# Mutating a nanobody against 7,8-dihydroneopterin aldolase

Target, 7,8-dihydroneopterin aldolase from Armatimonadota: MAIVFVKGLRAFGRHGVTEQERVAGCDLVVDLELLTPDESASTDEIEHTADYGVAARIAQEVIEGTSAATVEWLAGEIGRRVLSQMPQVQQATVSVAKPTPPLPYDLDCVGATVRTAR

Starting nanobody, numbered sequentially rather than by an antibody scheme: QVQLVESGGGLVQAGGSLRLSCAASGSISSFNFMGWYRQAPGKQRELVAVISFRGRTGYADSVEGRSTISSDNAKNTVYLQLSSLKPEDTAVYYCNAVRISYLGGDYADDYWGQGTQVTVSS

The two are predicted to dock like this:
């Protein structure tokens, strides 16, 4: 089994439970881990691996093209679309983080990680 | 309890400008967002502009390019500069403040001012 990954994908979207947060918008950071068959690591063949460029595009499209209440939903939707569009991926682990959340705490980020499998 | 007091409304001719002010009785940095809503007669209240405590701004499509929201934390005041005013901008403008909690039964607490009338004549 091999894990193909995208780390630190930055995208802007209009998400949040409140109208104010959605209108202000938020910067999000996405991490993806895509579990692929053993063949992808042993054969050096493009058709046996996950295209991380396609996965990154899917993530960016979800963040930019939807308006969700929660980062949990965003992470889940990205995972579902990855599995739907990338048949070689057996499991997608998706993290969506807010590095500048509208919260009065001294923290690095808040977010959610969702694992979606076939 | 936080009090929000709007000022700067009035009568203005189309194409003109106004600056609305919202003075808070407490620190505005304690709110996640402050902003402005408006309500025209017979219509629902709609968001006009918002500013986060970190300075990120957002605008409704109807006023984007014609409005600027800003804050002065030292004066506990939020401003809305409106320009190129149109008769359809006629409304009562309300200051709004929001405190967000991810873990409560109420996800966010909204605070409202009494409103200030803006009337744009043709």
């Amino acid at each position: 089994m091999a894990i193909v990954f995208v780390k630190g994908l930055r995208a802007f979207g209009r998400h949040g439970v409140t109208e104010q947060e959605r209108v202000a918008g938020c910067d999000l950071v996405v991490d993806l881990e895509l579990l692929t068959p053993d063949e992808s690591a042993s054969t050096d063949e493009i058709e046996h691996t996950a295209d991380y460029g396609v996965a990154a595009r899917i993530a960016q499209e979800v963040i930019e093209g939807t308006s969700a209440a929660t980062v949990e939903w965003l992470a889940g939707e990205i995972g579902r679309r990855v599995l739907s569009q990338m048949p070689q991926v057996q499991q997608a682990t998706v993290s969506v983080a807010k590095p500048t959340p509208p919260l009065p705490y001294d923290l690095d980020c808040v977010g959610a990680t969702v694992r979606t499998a076939r | 309890q936080v009090q929000l007091v709007e000022s700067g409304g009035g009568l203005v001719q189309a194409g003109g400008s106004l600056r609305l002010s919202c003075a808070a009785s407490g620190s505005i940095s304690s709110f996640n967002f402050m902003g402005w809503y408006r309500q025209a007669p017979g219509k629902q209240r709609e968001l006009v502009a918002v500013i986060s405590f970190r300075g990120r701004t957002g605008y409704a499509d109807s006023v984007e390019g014609r409005s600027t929201i800003s804050s002065d934390n030292a004066k506990n005041t939020v401003y809305l500069q409106l320009s190129s005013l149109k008769p359809e901008d006629t409304a009562v403008y309300y200051c709004n403040a929001v405190r967000i909690s991810y873990l409560g039964g109420d996800y966010a607490d909204d605070y409202w001012g009494q409103g200030t009338q803006v009337t744009v004549s043709s």

Every structure and every effect on binding described here comes from computation, not from experiment.

## Trial 1: Gly58Leu

Binder Gly58, in CDR2, only grazes the target's helical residues Val23 and Ala24. Replacing it with leucine is predicted to weaken binding greatly, so the starting design remains the incumbent. The variant cannot be placed reliably on the target. One possibility is that the helix lies too close to leave room for leucine.

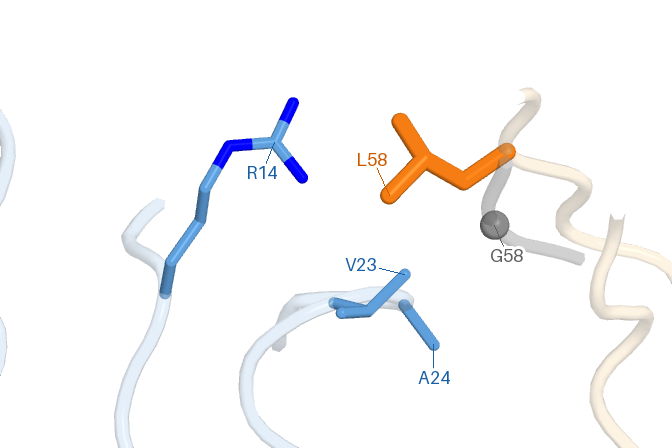
Gly58Leu near target Arg14, Val23 and Ala24, with the old residue in gray, the new side chain in orange and target residues in blue. Dashes in these pictures mark polar contacts in a single prediction; the description keeps to bonds found in a majority of the models.

## Trial 2: Val50Gln

Val50, in the binder's CDR2, rests against target Gln20, Val23 and Ala24. Glutamine here is predicted to weaken binding and is dropped. No dependable structure emerges, but a longer, polar side chain probably suits this largely nonpolar patch less well.

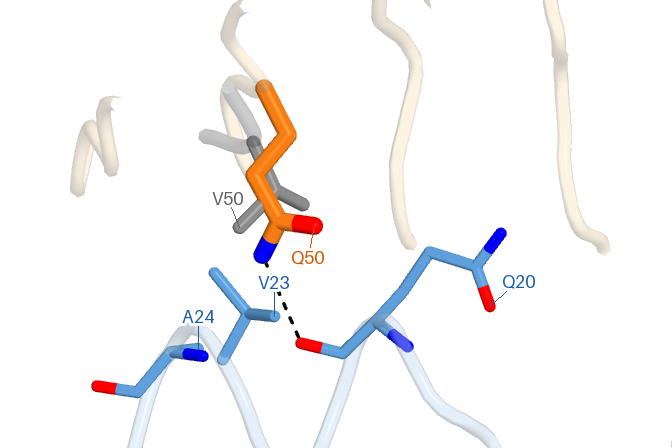
Val50Gln beside target Gln20, Val23 and Ala24.

## Trial 3: Val50Asp/Gly58Phe

Both CDR2 positions face target Val23 and Ala24, the valine closely and the glycine marginally. The pair is predicted to weaken binding sharply, and the incumbent stays. The binding geometry is uncertain. A buried charge, a crowded aromatic ring or both could be responsible.

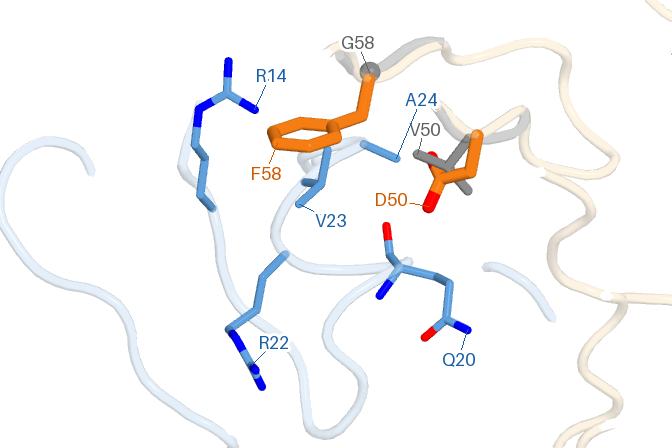
Val50Asp/Gly58Phe laid onto the earlier design's pose, with target Gln20, Arg22, Val23 and Ala24.

## Trial 4: Gly58Met

Flexible, unbranched methionine replaces binder Gly58 at the edge of target Val23 and Ala24. A large weakening of binding is predicted, and glycine is retained. Although the new contacts cannot be assigned, the resemblance to leucine suggests that flexibility does not make up for added bulk.

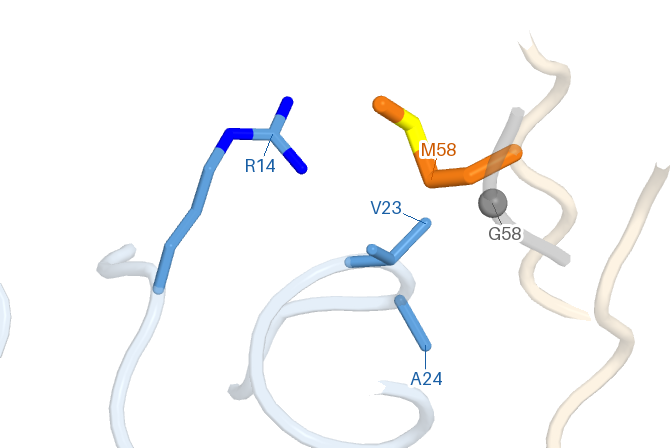
Gly58Met near target Arg14, Val23 and Ala24.

## Trial 5: Val50Ile

Isoleucine adds one carbon to binder Val50, which meets target Gln20, Val23 and Ala24. The mutation is predicted to weaken binding and is set aside. The complex is too uncertain to inspect. Since isoleucine preserves both greasiness and branching, a tight size limit seems likely.

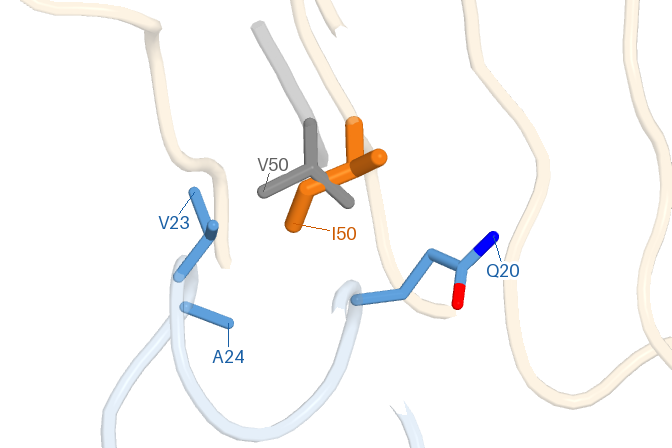
Val50Ile with target Gln20, Val23 and Ala24.

## Trial 6: Phe53Tyr/Gly58Tyr

In CDR2, Phe53 lies against the target's loop residues Pro102 and Leu103, while Gly58 skims target Val23 and Ala24. Together the tyrosines are predicted to weaken binding, and neither is kept. No trustworthy placement results. Bulk at position 58 is again a suspect, though the hydroxyl at 53 may also matter.

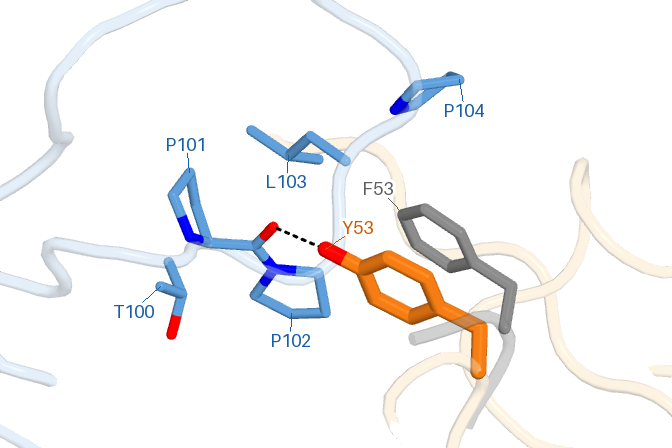
Phe53Tyr beside the target loop from Thr100 to Pro104.

## Trial 7: Tyr102Arg

The binder's Tyr102, in CDR3, contacts target Leu103. Arginine leaves predicted binding about the same, so the incumbent holds. The new side chain forms a salt bridge with target Glu72, which may simply offset the lost nonpolar contact.

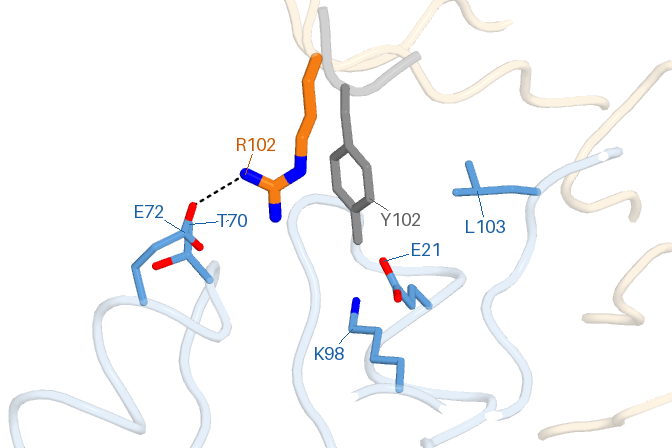
Tyr102Arg with target Glu21, Thr70, Glu72 and Leu103.

## Trial 8: Phe53Tyr/Arg56Ile

Binder Phe53 touches target Pro102 and Leu103, and its CDR2 neighbor Arg56 leans on target Ala24 and forms a salt bridge with Asp27. This combination is predicted to weaken binding and is discarded. Its contacts are unresolved. Isoleucine cannot keep the salt bridge, but Phe53Tyr also appears in trial 6, so neither mutation can be singled out.

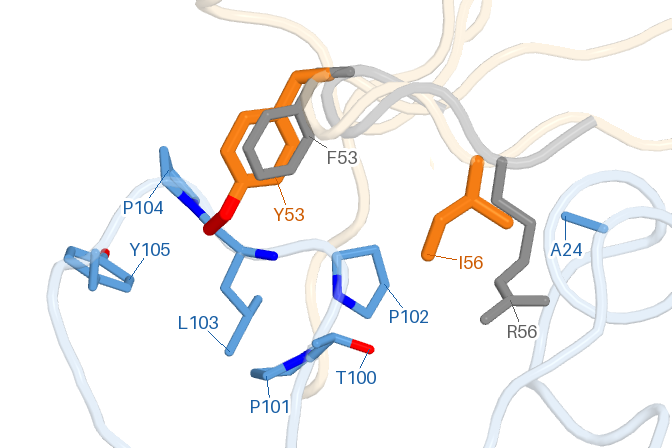
Phe53Tyr/Arg56Ile with target Ala24 and the loop from Thr100 to Tyr105.

## Trial 9: Phe53Ile

A branched aliphatic side chain replaces the ring of binder Phe53, which sits against target Pro102 and Leu103. This is predicted to strengthen binding, and the variant becomes the incumbent. Ile53 keeps both contacts and also reaches target Pro104. Its shape probably fits the proline-rich loop better than a flat ring does.

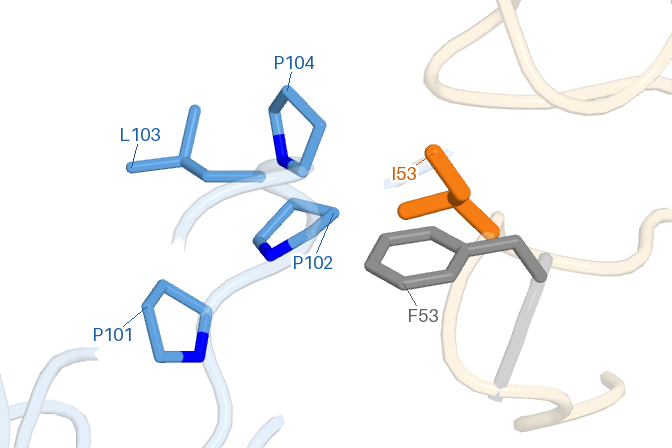
Phe53Ile beside target Pro101, Pro102, Leu103 and Pro104.

## Trial 10: Ile100Tyr/Gly104Arg

Neither CDR3 residue holds a steady target contact in the incumbent, although Ile100 touches target Thr18 in the starting design. The double mutation is predicted to strengthen binding and is carried forward.

Tyr100 lies against target Thr18 and hydrogen-bonds to it, while Arg104 forms a salt bridge with target Glu72. Elsewhere, binder Phe33 gains contact with target Ala24, and binder Leu103 with target Tyr105. Both new side chains plausibly complement this polar, acidic region, but their contributions cannot be separated.

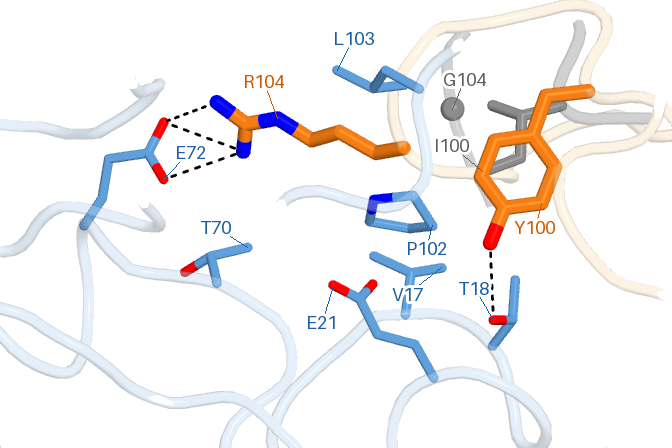
Ile100Tyr/Gly104Arg with target Val17, Thr18, Glu21 and Glu72.

## Trial 11: Gly58Thr

Threonine puts a small, branched side chain on binder Gly58, still at the fringe of target Val23 and Ala24. Binding is predicted to weaken greatly, and the incumbent stands.

Thr58 settles against both residues, and new contacts link binder Tyr37 to target Glu19 and binder Tyr100 to target Glu21. However, binder Phe33, Leu47 and Val50 lose their packing with target Ala24, Glu19 and Val23, respectively. Even a small side chain seems to shift the helix from its seat, which would fit every substitution tried here so far.

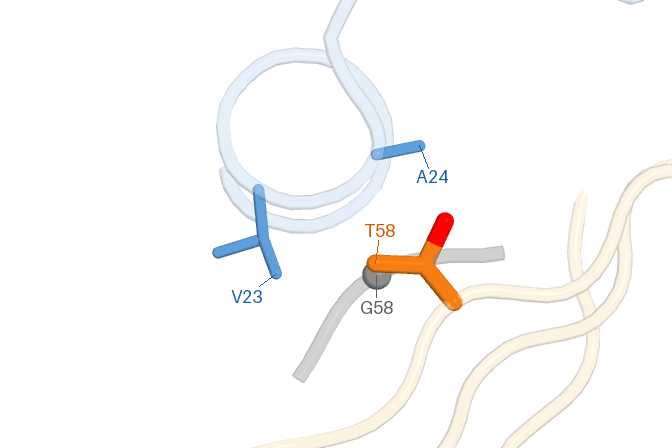
Gly58Thr beside target Val23 and Ala24.

## Trial 12: Arg54Lys/Gly105Ile

Arg54 in CDR2 brushes the target loop from Thr100 to Leu103, and Gly105 in CDR3 just reaches target Thr18. Predicted binding is essentially unchanged, and the pair is not adopted. Lys54 hydrogen-bonds to the backbone of target Tyr105, while Ile105 finds no lasting partner. Binder Leu103 loses target Tyr105, and binder Arg104 loses its bridge to Glu72, so gains and losses may cancel.

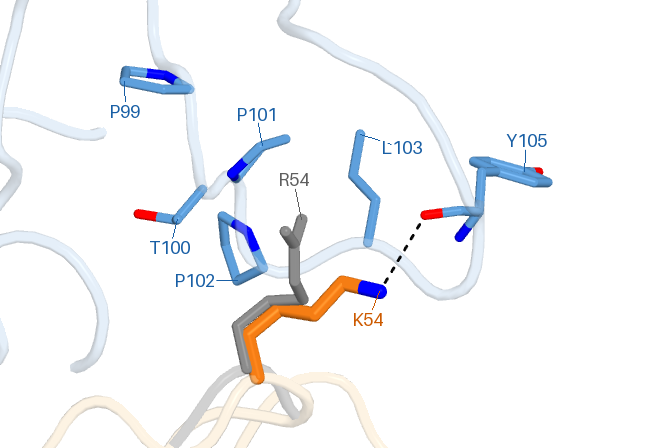
Arg54Lys with the target loop from Pro99 to Leu103, and Tyr105.

## Trial 13: Asp110Glu

Binder Asp110, in CDR3, has no persistent target contact in the incumbent. Lengthening it to glutamate makes no appreciable difference to predicted binding, so aspartate stays. Glu110 only grazes target Gln20, probably too lightly to matter.

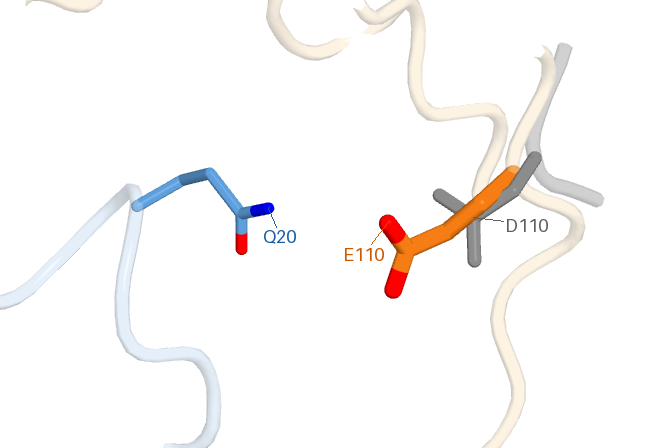
Asp110Glu near target Gln20.

## Trial 14: Arg56Gln

Binder Arg56 rests on target Ala24, hydrogen-bonds to the backbone of Gly25 and pairs with Asp27. With glutamine, binding is predicted to stay about level, and the incumbent is retained. Gln56 keeps only faint contact with Ala24 and Gly25. The salt bridge appears dispensable, perhaps because water competes for these charges.

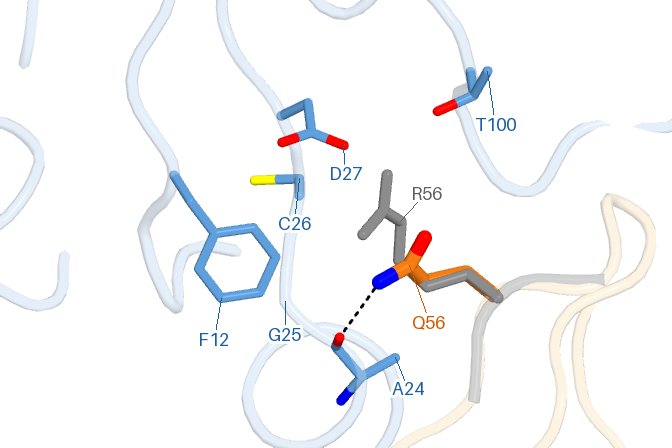
Arg56Gln with target Ala24, Gly25 and Asp27.

## Trial 15: Phe33Tyr/Arg54Leu

Phe33, in CDR1, nestles among target Gln20, Glu21, Ala24 and Pro102, while binder Arg54 skirts the target's proline-rich loop. The two mutations are predicted to weaken binding and are dropped. Leu54 meets target Thr100, but Tyr33 loses Ala24 while keeping its other partners. A hydroxyl may fit poorly between helix and loop, although the leucine could share the blame.

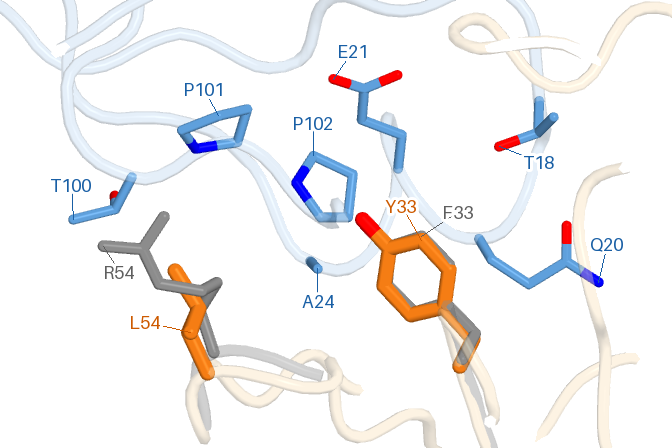
Phe33Tyr/Arg54Leu with target Gln20, Glu21, Ala24, Thr100 and Pro102.

## Trial 16: Val98Arg

Val98, in the binder's CDR3, makes marginal contact with target Gln20. Arginine has little effect on predicted binding and is not kept. Arg98 lies more fully against Gln20, but binder Tyr100 loses its packing with target Thr18, suggesting an even trade.

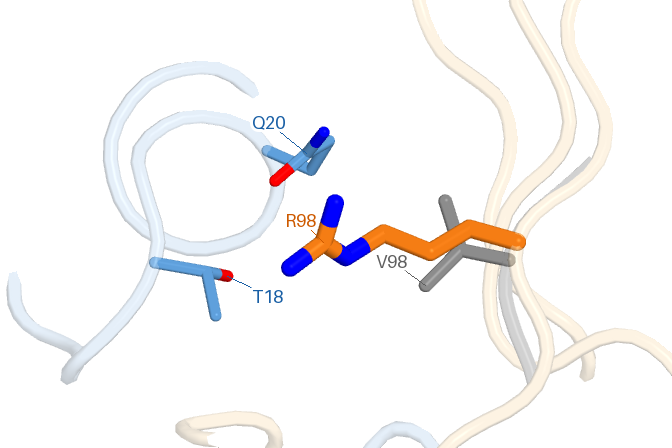
Val98Arg beside target Thr18 and Gln20.

## Trial 17: Arg56Lys

Lysine preserves the charge of binder Arg56, which engages target Ala24, Gly25 and Asp27. No clear change in binding is predicted, and arginine remains. Lys56 keeps the Ala24 contact and the salt bridge but lacks the hydrogen bond to Gly25. Taken with glutamine, this suggests that the position accepts several long, polar side chains.

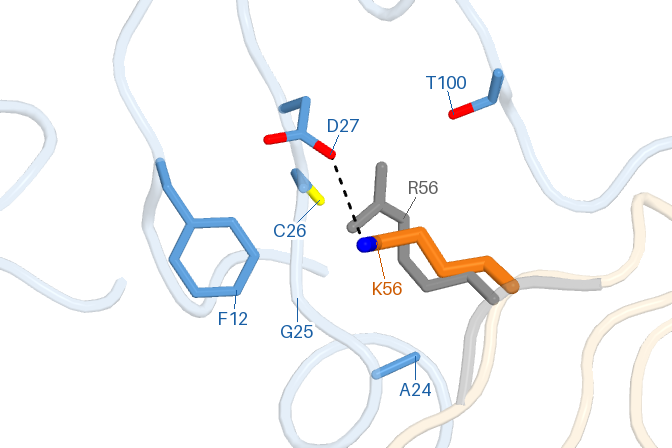
Arg56Lys with target Ala24, Gly25 and Asp27.

## Trial 18: Asn96Gly

Binder Asn96, at the base of CDR3, only lightly touches target Gln20 in the incumbent. Removing its side chain leaves predicted binding much as it is, and the incumbent holds. Gly96 has no steady target contact, so the asparagine probably adds little at this stage.

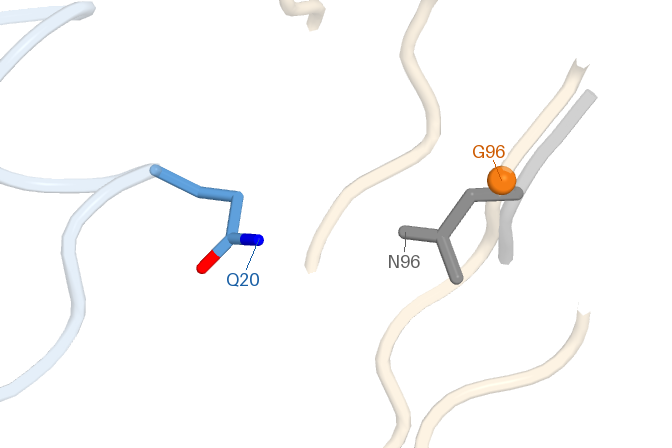
Asn96Gly near target Gln20.

## Trial 19: Asp106Gly

Asp106, in the binder's CDR3, sits just within reach of target Val17. Glycine is predicted to strengthen binding, making this variant the incumbent. Gly106 itself still only brushes Val17, but binder Arg104 now rests against that residue, while binder Leu103 loses target Tyr105. Glycine may let the loop settle differently, and removing a negative charge may also help near an acidic surface.

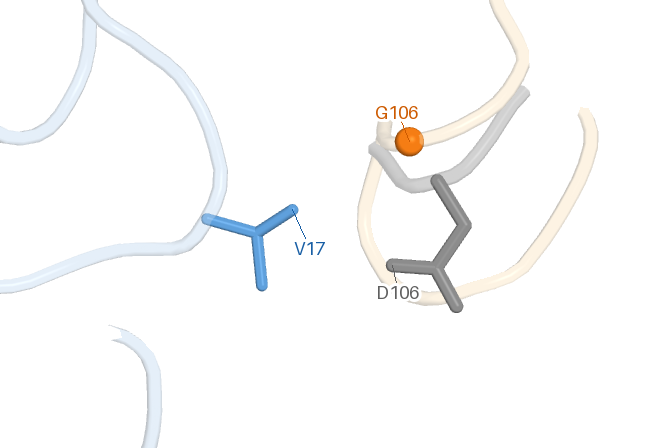
Asp106Gly near target Val17.

## Final design: Phe53Ile/Ile100Tyr/Gly104Arg/Asp106Gly

The best design is the incumbent from trial 19. Together, its mutations are predicted to strengthen binding greatly over the start, and its interface is modelled with confidence.

Final sequence: QVQLVESGGGLVQAGGSLRLSCAASGSISSFNFMGWYRQAPGKQRELVAVISIRGRTGYADSVEGRSTISSDNAKNTVYLQLSSLKPEDTAVYYCNAVRYSYLRGGYADDYWGQGTQVTVSS

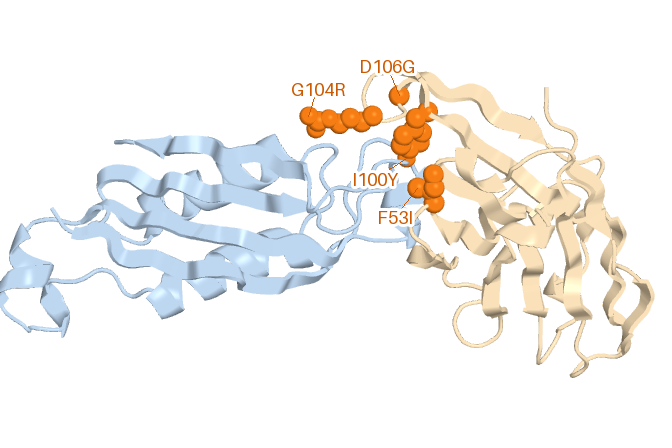
The whole final complex, with the target in pale blue, the binder in pale orange and the side chains that differ from the start as orange spheres.

## What the predictions favor against this target

The target helix from Glu19 to Ala24 favors a closely fitted, mostly nonpolar surface. Binder Phe33, Val50 and framework Leu47 supply it, and framework Tyr37 adds a hydrogen bond to target Gln20. At the target's proline-rich loop, the predictions prefer isoleucine to phenylalanine at binder position 53, while binder Asn32 hydrogen-bonds to the backbone of target Pro102.

In CDR3, they favor Tyr100 against target Thr18 together with Arg104 beside target Val17 and Glu72, a combination introduced only as a pair. Glycine is preferred to aspartate at binder position 106. Position 56 tolerates arginine, lysine or glutamine, and the substitutions tried at 96, 98, 102 and 110 change little, so an extra contact or salt bridge does not by itself promise stronger predicted binding.

Above all, the predictions argue against crowding the target helix. They favor valine at binder position 50 over larger or polar replacements and, less certainly, phenylalanine over tyrosine at 33. Position 58 is best left as glycine, since every variant with a side chain there is predicted to bind more weakly.